The starting design is an 86-residue minibinder that rests two of its helices against a DNA-binding helix-turn-helix protein.

Target sequence: MSEFNTRLTDLRENKGWSKTYVAKAVGLKSMQTYANWEYGRTEPDFKMLTKIAKLFDVSTDYLLSGNKDKQPKEADLADQETVFTYEGEKISSEDLKYIKRILRGGKA

Starting binder sequence: SAIKEMLEFIAANITNLINRAKAPPSADKDKREIIAALNTRDVPYLRKHMPLFVAKVSDPHIRRDLRNLADDYDEVLSALRAEAAQ

Predicted structure:
Amino acid sequence: MSEFNTRLTDLRENKGWSKTYVAKAVGLKSMQTYANWEYGRTEPDFKMLTKIAKLFDVSTDYLLSGNKDKQPKEADLADQETVFTYEGEKISSEDLKYIKRILRGGKA
Amino acid sequence: SAIKEMLEFIAANITNLINRAKAPPSADKDKREIIAALNTRDVPYLRKHMPLFVAKVSDPHIRRDLRNLADDYDEVLSALRAEAAQ
Repeated sequence: MSEFNTRLTDLRENKGWSKTYVAKAVGLKSMQTYANWEYGRTEPDFKMLTKIAKLFDVSTDYLLSGNKDKQPKEADLADQETVFTYEGEKISSEDLKYIKRILRGGKA
Repeated sequence: SAIKEMLEFIAANITNLINRAKAPPSADKDKREIIAALNTRDVPYLRKHMPLFVAKVSDPHIRRDLRNLADDYDEVLSALRAEAAQ
């Protein structure tokens, strides 16, 4: 439950969209209806969930459960002296020791 | 146009939210000034009066939503005016 509202906020902010735009795009009359989903006060019904999933190009399973089956986004690999030349998951392994990978801490 | 429809959507949501927000009677003047700004599409006037109203609203979610709606109004109105200038 609380994870749904957080995933929704993250999806919208990653797109750079306002709550107002999303509310309009899925056909709501009131932006507050959408905002309350992000605040965790209410939840959309199944029909609305499908519209949300389509708008954000993710699966409804991701929205409901938060599993990692949603379509992967481009990973932003910061060059941390390349010493963490492991990037993302592809490279975390042994030489990650060395790599600390990107970004110990996930900063830019 | 879609831009005009978005502007009308934003204005309607501002109006609904300021009328529903819990605020003291001293905020009633600020509500009227915000509505007047929307009726005349006067962004400087909206920018003057929205913070005065928001400062009197106790719910932090509503305060944030109102600030964001005012920003959205400004942005969409600018886009509408640019569309009309084509």

Nothing here is measured: all structures and effects on binding are computed predictions.

On binder helix 1, F9 nestles among target T20, A23, K24, L28 and K29, while M6 meets target K24 and L17 meets target Q32. On binder helix 4, D65 forms a salt bridge with target K19 and hydrogen bonds with target Q32 and Y39, and L69 lies against target M31. D59, in a binder loop, pairs with target R41. Each trial makes one or more substitutions in the incumbent, the best binder so far, and is judged against it.

Trial 1. Does N13->S/E75->R do anything to binding at all?

Prediction: Yes, it strengthens it. On helix 1, serine keeps the asparagine's contact with target S30 and its hydrogen bond to the backbone of target M31. On helix 4, E75 has no lasting partner, whereas arginine reaches target G105. Binder F9 also gains contact with target S30. Neither substitution can be credited alone, and both pass into the incumbent.

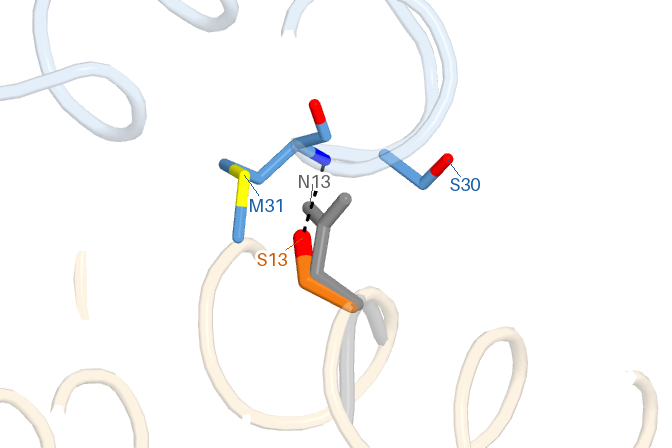
N13->S beside target S30 and M31, with the old binder laid onto the new pose, the old side chain gray, the new one orange and target residues blue. Dashes in these pictures mark polar contacts in a single prediction; the text goes by what most predictions agree on, which may be fewer bonds.

Trial 2. Is I62->D tolerated without loss of affinity?

Prediction: Yes, and affinity even improves. The isoleucine on helix 4 only grazes target Q32, while aspartate forms a salt bridge with target R41. That arginine already pairs with binder D59, but its broad, positively charged end can engage more than one carboxylate, which probably explains the gain. D62 is carried forward.

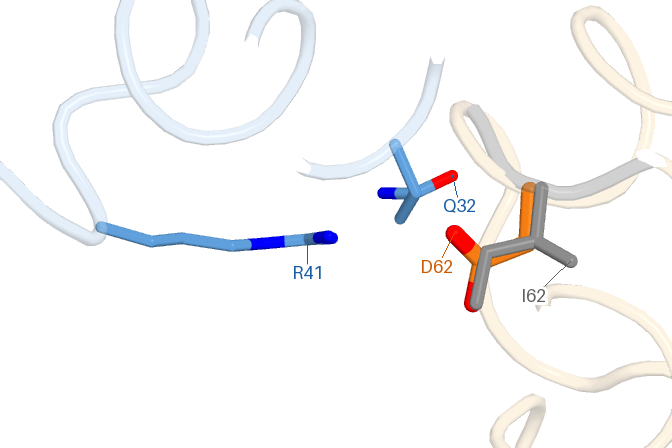
I62->D with target Q32 and R41.

Trial 3. Is binding to the target lower or higher after D62->G?

Prediction: Lower. Glycine gives up the salt bridge with target R41 and makes no stable contact in its place. It also tends to destabilize helices, so both lost charge and a looser helix 4 may contribute. The incumbent keeps D62.

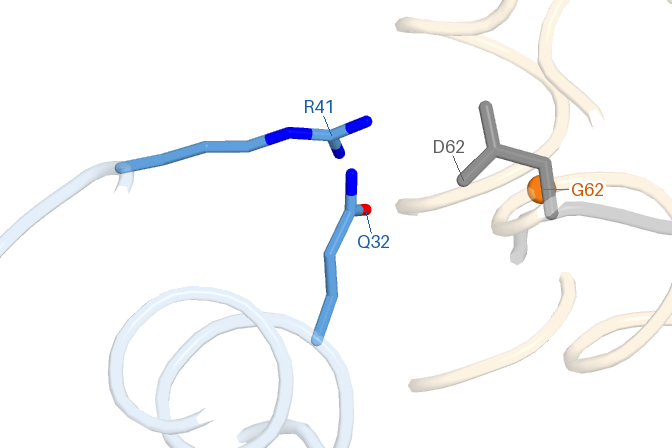
D62->G with target Q32 and R41.

Trial 4. What would you expect D72->E to do to the strength of binding, if anything?

Prediction: Probably strengthen it. Either acid at this helix 4 position hydrogen-bonds to target T20 and touches target L103, but glutamate also settles against that threonine. Its extra methylene seems to give a closer fit while preserving the polar contact, although binder I10 loses touch with target T20. E72 joins the incumbent.

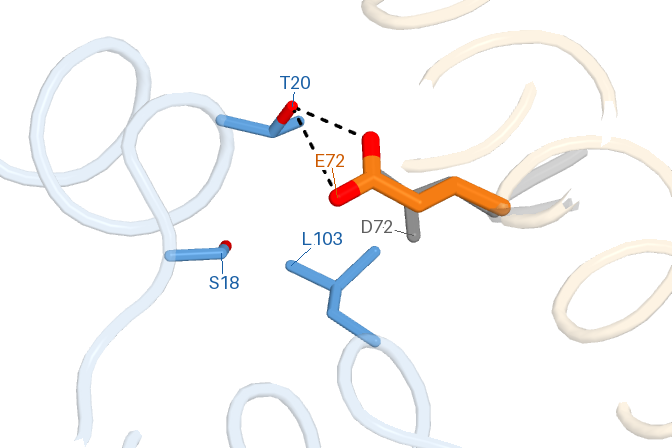
D72->E with target S18, T20 and L103.

Trial 5. Does D59->P have any effect on binding?

Prediction: Yes, it weakens it. The loop aspartate forms a salt bridge with target R41, which uncharged proline merely brushes. Binder R75 gains hydrogen bonds to the backbone of target I102 and L103, but the design still falls behind. The likely reading is that binder D62 does not make this second acid redundant, though proline may also constrain the loop. D59 stays.

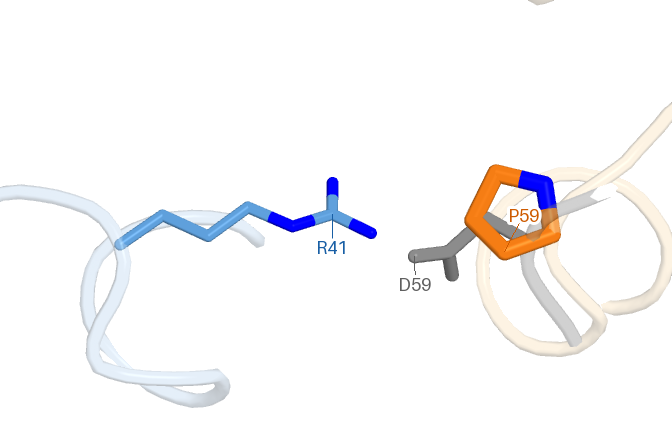
D59->P with target R41.

Trial 6. Can the binder take D65->V without losing affinity?

Prediction: No, a great deal of affinity is lost. In the incumbent, this helix 4 aspartate pairs with target K19, hydrogen-bonds to target Y39 and lies against target M31 and Y39. The valine variant cannot be placed reliably on the target, so its contacts are unknown. Valine offers neither charge nor a side-chain hydrogen bond, which suggests that those interactions anchor the interface. D65 is retained.

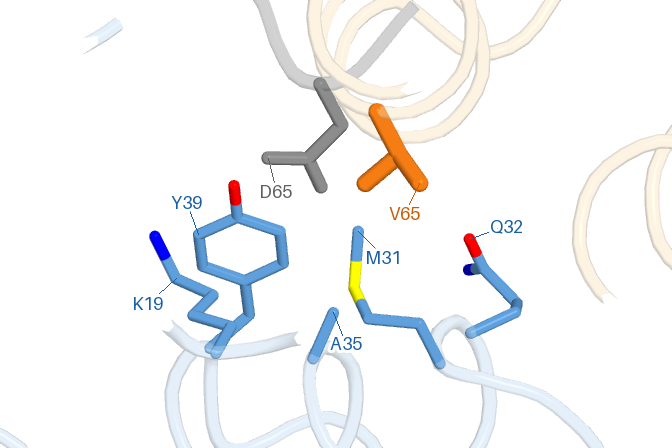
D65->V with target K19, M31, Q32, A35 and Y39.

Trial 7. Is binding lower or higher after D71->K/R75->K?

Prediction: Neither; it is essentially the same. Both positions are on helix 4. Position 71 has no consistent target partner with either charge. At 75, arginine's contact with target G105 gives way to lysine's faint touch on target I102 and R104. Neither side chain appears decisive, although opposing effects could cancel. The incumbent is unchanged.

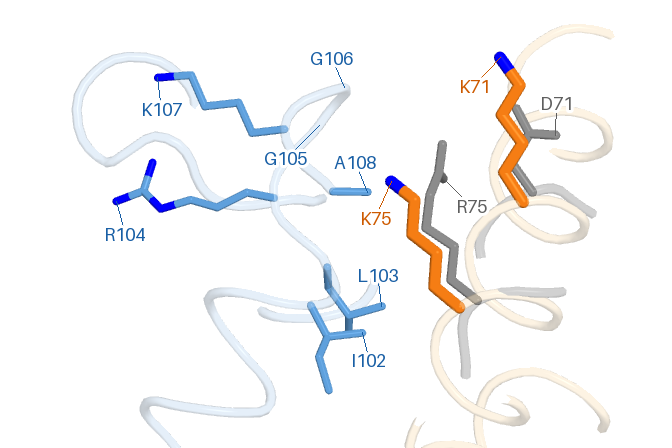
D71->K/R75->K with the target stretch from I102 to A108.

Trial 8. What, if anything, should H61->D do to binding strength?

Prediction: Probably nothing. Aspartate rests against target Y39 from helix 4, as histidine does, so a ring seems unnecessary for this contact. Elsewhere, binder N16 gains a hydrogen bond to target Q32 and binder R20 comes to lie against the same residue, with no net benefit predicted. H61 remains.

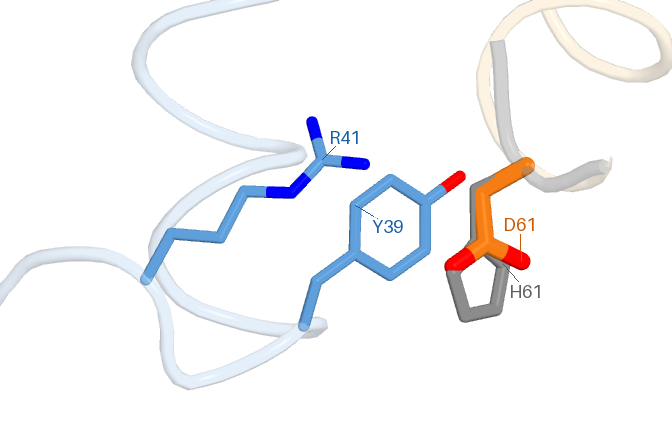
H61->D with target Y39 and R41.

Trial 9. Does E5->L/D59->P change binding at all?

Prediction: Yes, it weakens it greatly. On helix 1, E5 lies against target Y86 and near the like charge of target E89. Leucine removes that repulsion, but loses the tyrosine contact and scarcely reaches the glutamate. P59 again forfeits the salt bridge with target R41. Binder F9 also loses contact with target M31, and binder N16 its hydrogen bond to target S30. Since D59->P alone costs less, E5->L probably adds harm, at least in this pairing. Neither is kept.

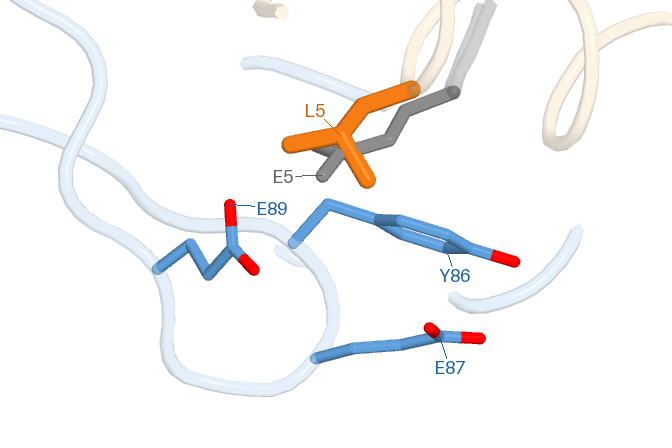
E5->L with target Y86, E87 and E89.

Trial 10. Is H61->Y tolerated without loss of affinity?

Prediction: Yes, with affinity about unchanged. Tyrosine takes over the histidine's contact with target Y39, and its larger ring finds no further partner. With histidine, aspartate and tyrosine faring alike, this helix 4 position looks permissive in both size and charge. The incumbent keeps H61.

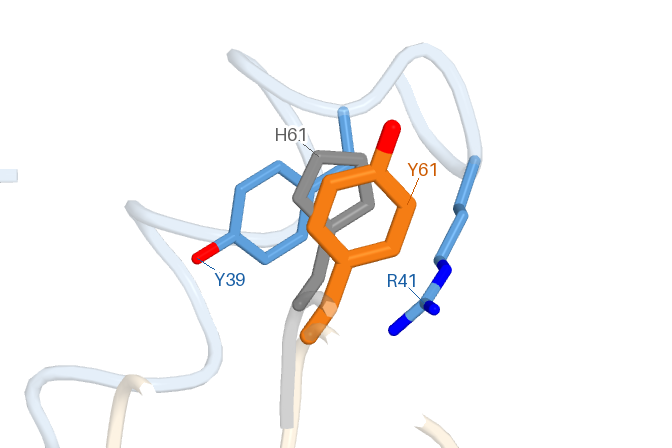
H61->Y with target Y39 and R41.

Trial 11. Does binding end up lower or higher with E72->N?

Prediction: Much lower. Asparagine still touches target L103 from helix 4, but loses both the hydrogen bond and the packing with target T20. Shorter reach is unlikely to be the whole reason, because the similarly sized aspartate makes that hydrogen bond. The site appears to prefer a carboxylate, a strong acceptor for the threonine. E72 stays.

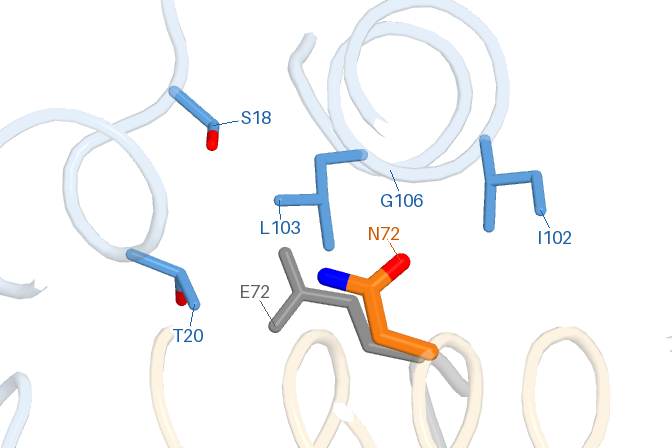
E72->N with target S18, T20, I102, L103 and G106.

Trial 12. What effect, if any, would you expect from R75->H?

Prediction: Probably none on binding. Histidine lies against target G105 just as arginine does, despite being shorter and mostly uncharged. Together with the lysine variant, this suggests that position 75 on helix 4 does not depend on arginine's particular chemistry. R75 is left in place.

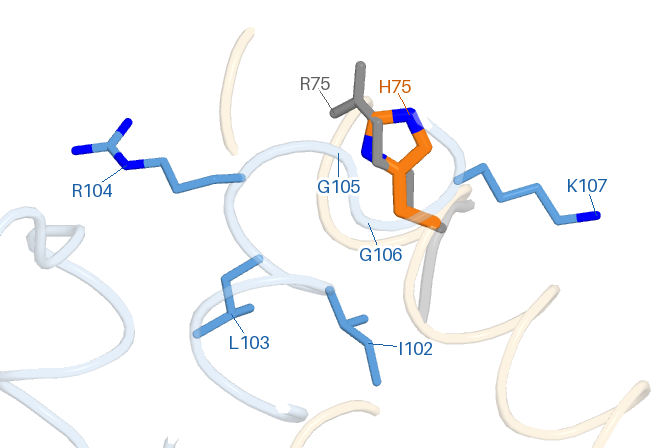
R75->H with the target stretch from I102 to K107.

Trial 13. Does A79->L do anything to binding?

Prediction: Not really, it is neutral. Alanine, far along helix 4, already meets target I102, and leucine meets the same residue. A nonpolar side chain suits an isoleucine partner, but the added bulk reaches nothing new, which may be why it earns nothing. The incumbent retains A79.

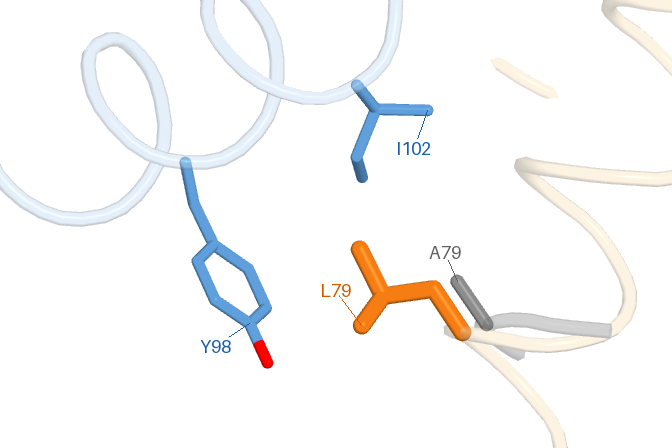
A79->L with target Y98 and I102.

Trial 14. Can S13->A be made without a cost in affinity?

Prediction: No, affinity is lost. The helix 1 serine sits against target S30 and M31 and hydrogen-bonds to the latter's backbone. Alanine, lacking the hydroxyl, only skims target M31. Binder N16 also loses its hydrogen bond and packing with target S30, so the serine may help seat this part of the helix. Farther off, binder E72 trades packing on target T20 for a hydrogen bond to target S18, and binder R75 gains one to the backbone of target I102. S13 is kept.

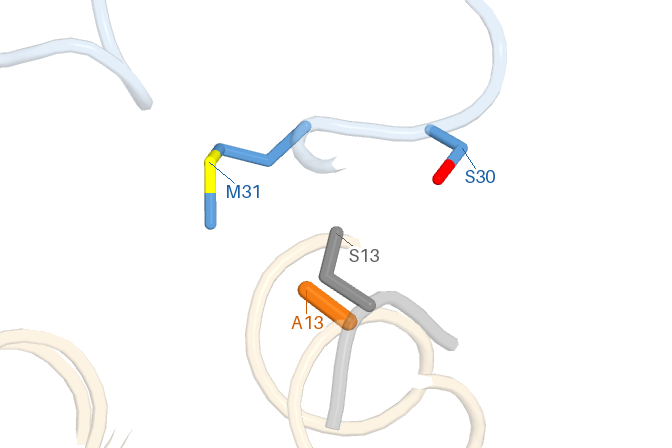
S13->A with target S30 and M31.

Trial 15. Is binding lower or higher after R20->N?

Prediction: Higher. The long arginine on binder helix 1 makes only glancing contact with target Q32 and N36, whereas asparagine hydrogen-bonds to target Q32. Amides can both donate and accept hydrogen bonds, and the shorter side chain plausibly suits the distance to this glutamine. Binder R75 also gains a hydrogen bond to the backbone of target I102. N20 enters the incumbent.

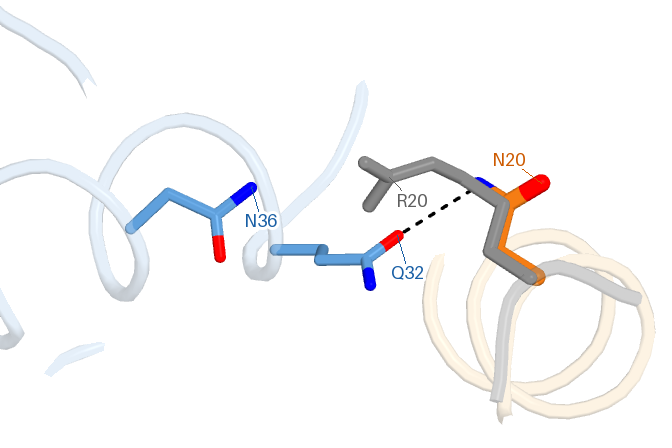
R20->N with target Q32 and N36.

Trial 16. What would you expect I3->L to do to binding strength, if anything?

Prediction: Probably nothing. Near the start of helix 1, both isomers lean on target Y98. The aromatic ring seems to accept either nonpolar shape, wherever the side chain branches. I3 remains.

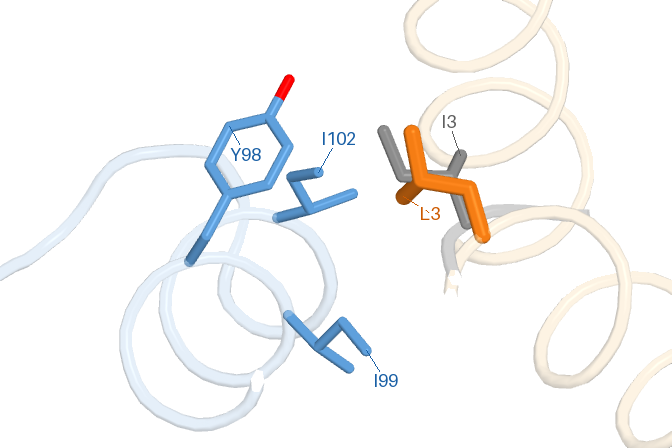
I3->L with target Y98, I99 and I102.

The best design overall carries N13->S/R20->N/I62->D/D72->E/E75->R. It is predicted to bind far better than the starting design, and its interface is modelled with confidence.

Final binder sequence: SAIKEMLEFIAASITNLINNAKAPPSADKDKREIIAALNTRDVPYLRKHMPLFVAKVSDPHDRRDLRNLADEYDRVLSALRAEAAQ

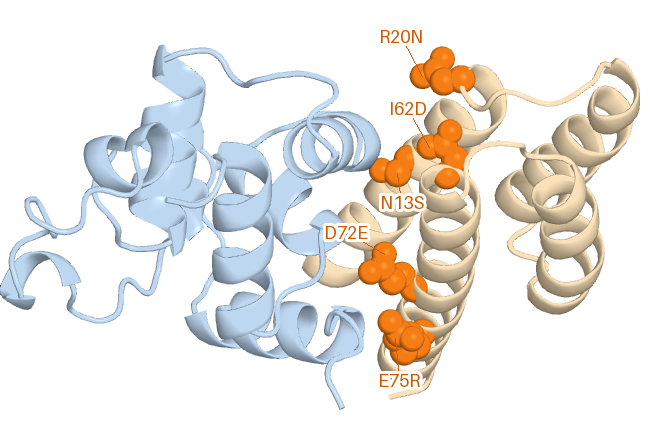
The whole final complex, with the target pale blue, the binder pale orange and the side chains that differ from the start as orange spheres.

Against this target, the predictions favor well-placed acids on helix 4 and the nearby loop. Binder D65 engages target K19 and Y39, binder D59 and D62 share target R41, and binder position 72 meets target T20 best as glutamate. On helix 1, they favor compact hydrogen-bonding residues: S13 for the backbone of target M31, N16 for target S30 and N20 for target Q32.

Nonpolar contacts surround these polar ones. Binder F9 fills the patch around target A23 and L28, binder M6 meets target K24, I99 and L103, binder L69 covers target M31, and binder V76 touches target I102. These positions, like N16, are never varied, so their roles rest on the modelled structure alone. The substitutions tried at binder positions 3, 61, 71 and 79, and the replacements for R75, make little predicted difference.

The predictions argue against replacing the acids at binder positions 59, 62, 65 and 72 with uncharged residues, removing the hydroxyl of S13, and probably putting leucine at position 5. Among single substitutions, the largest predicted losses come from giving up the carboxylate at 65 or 72.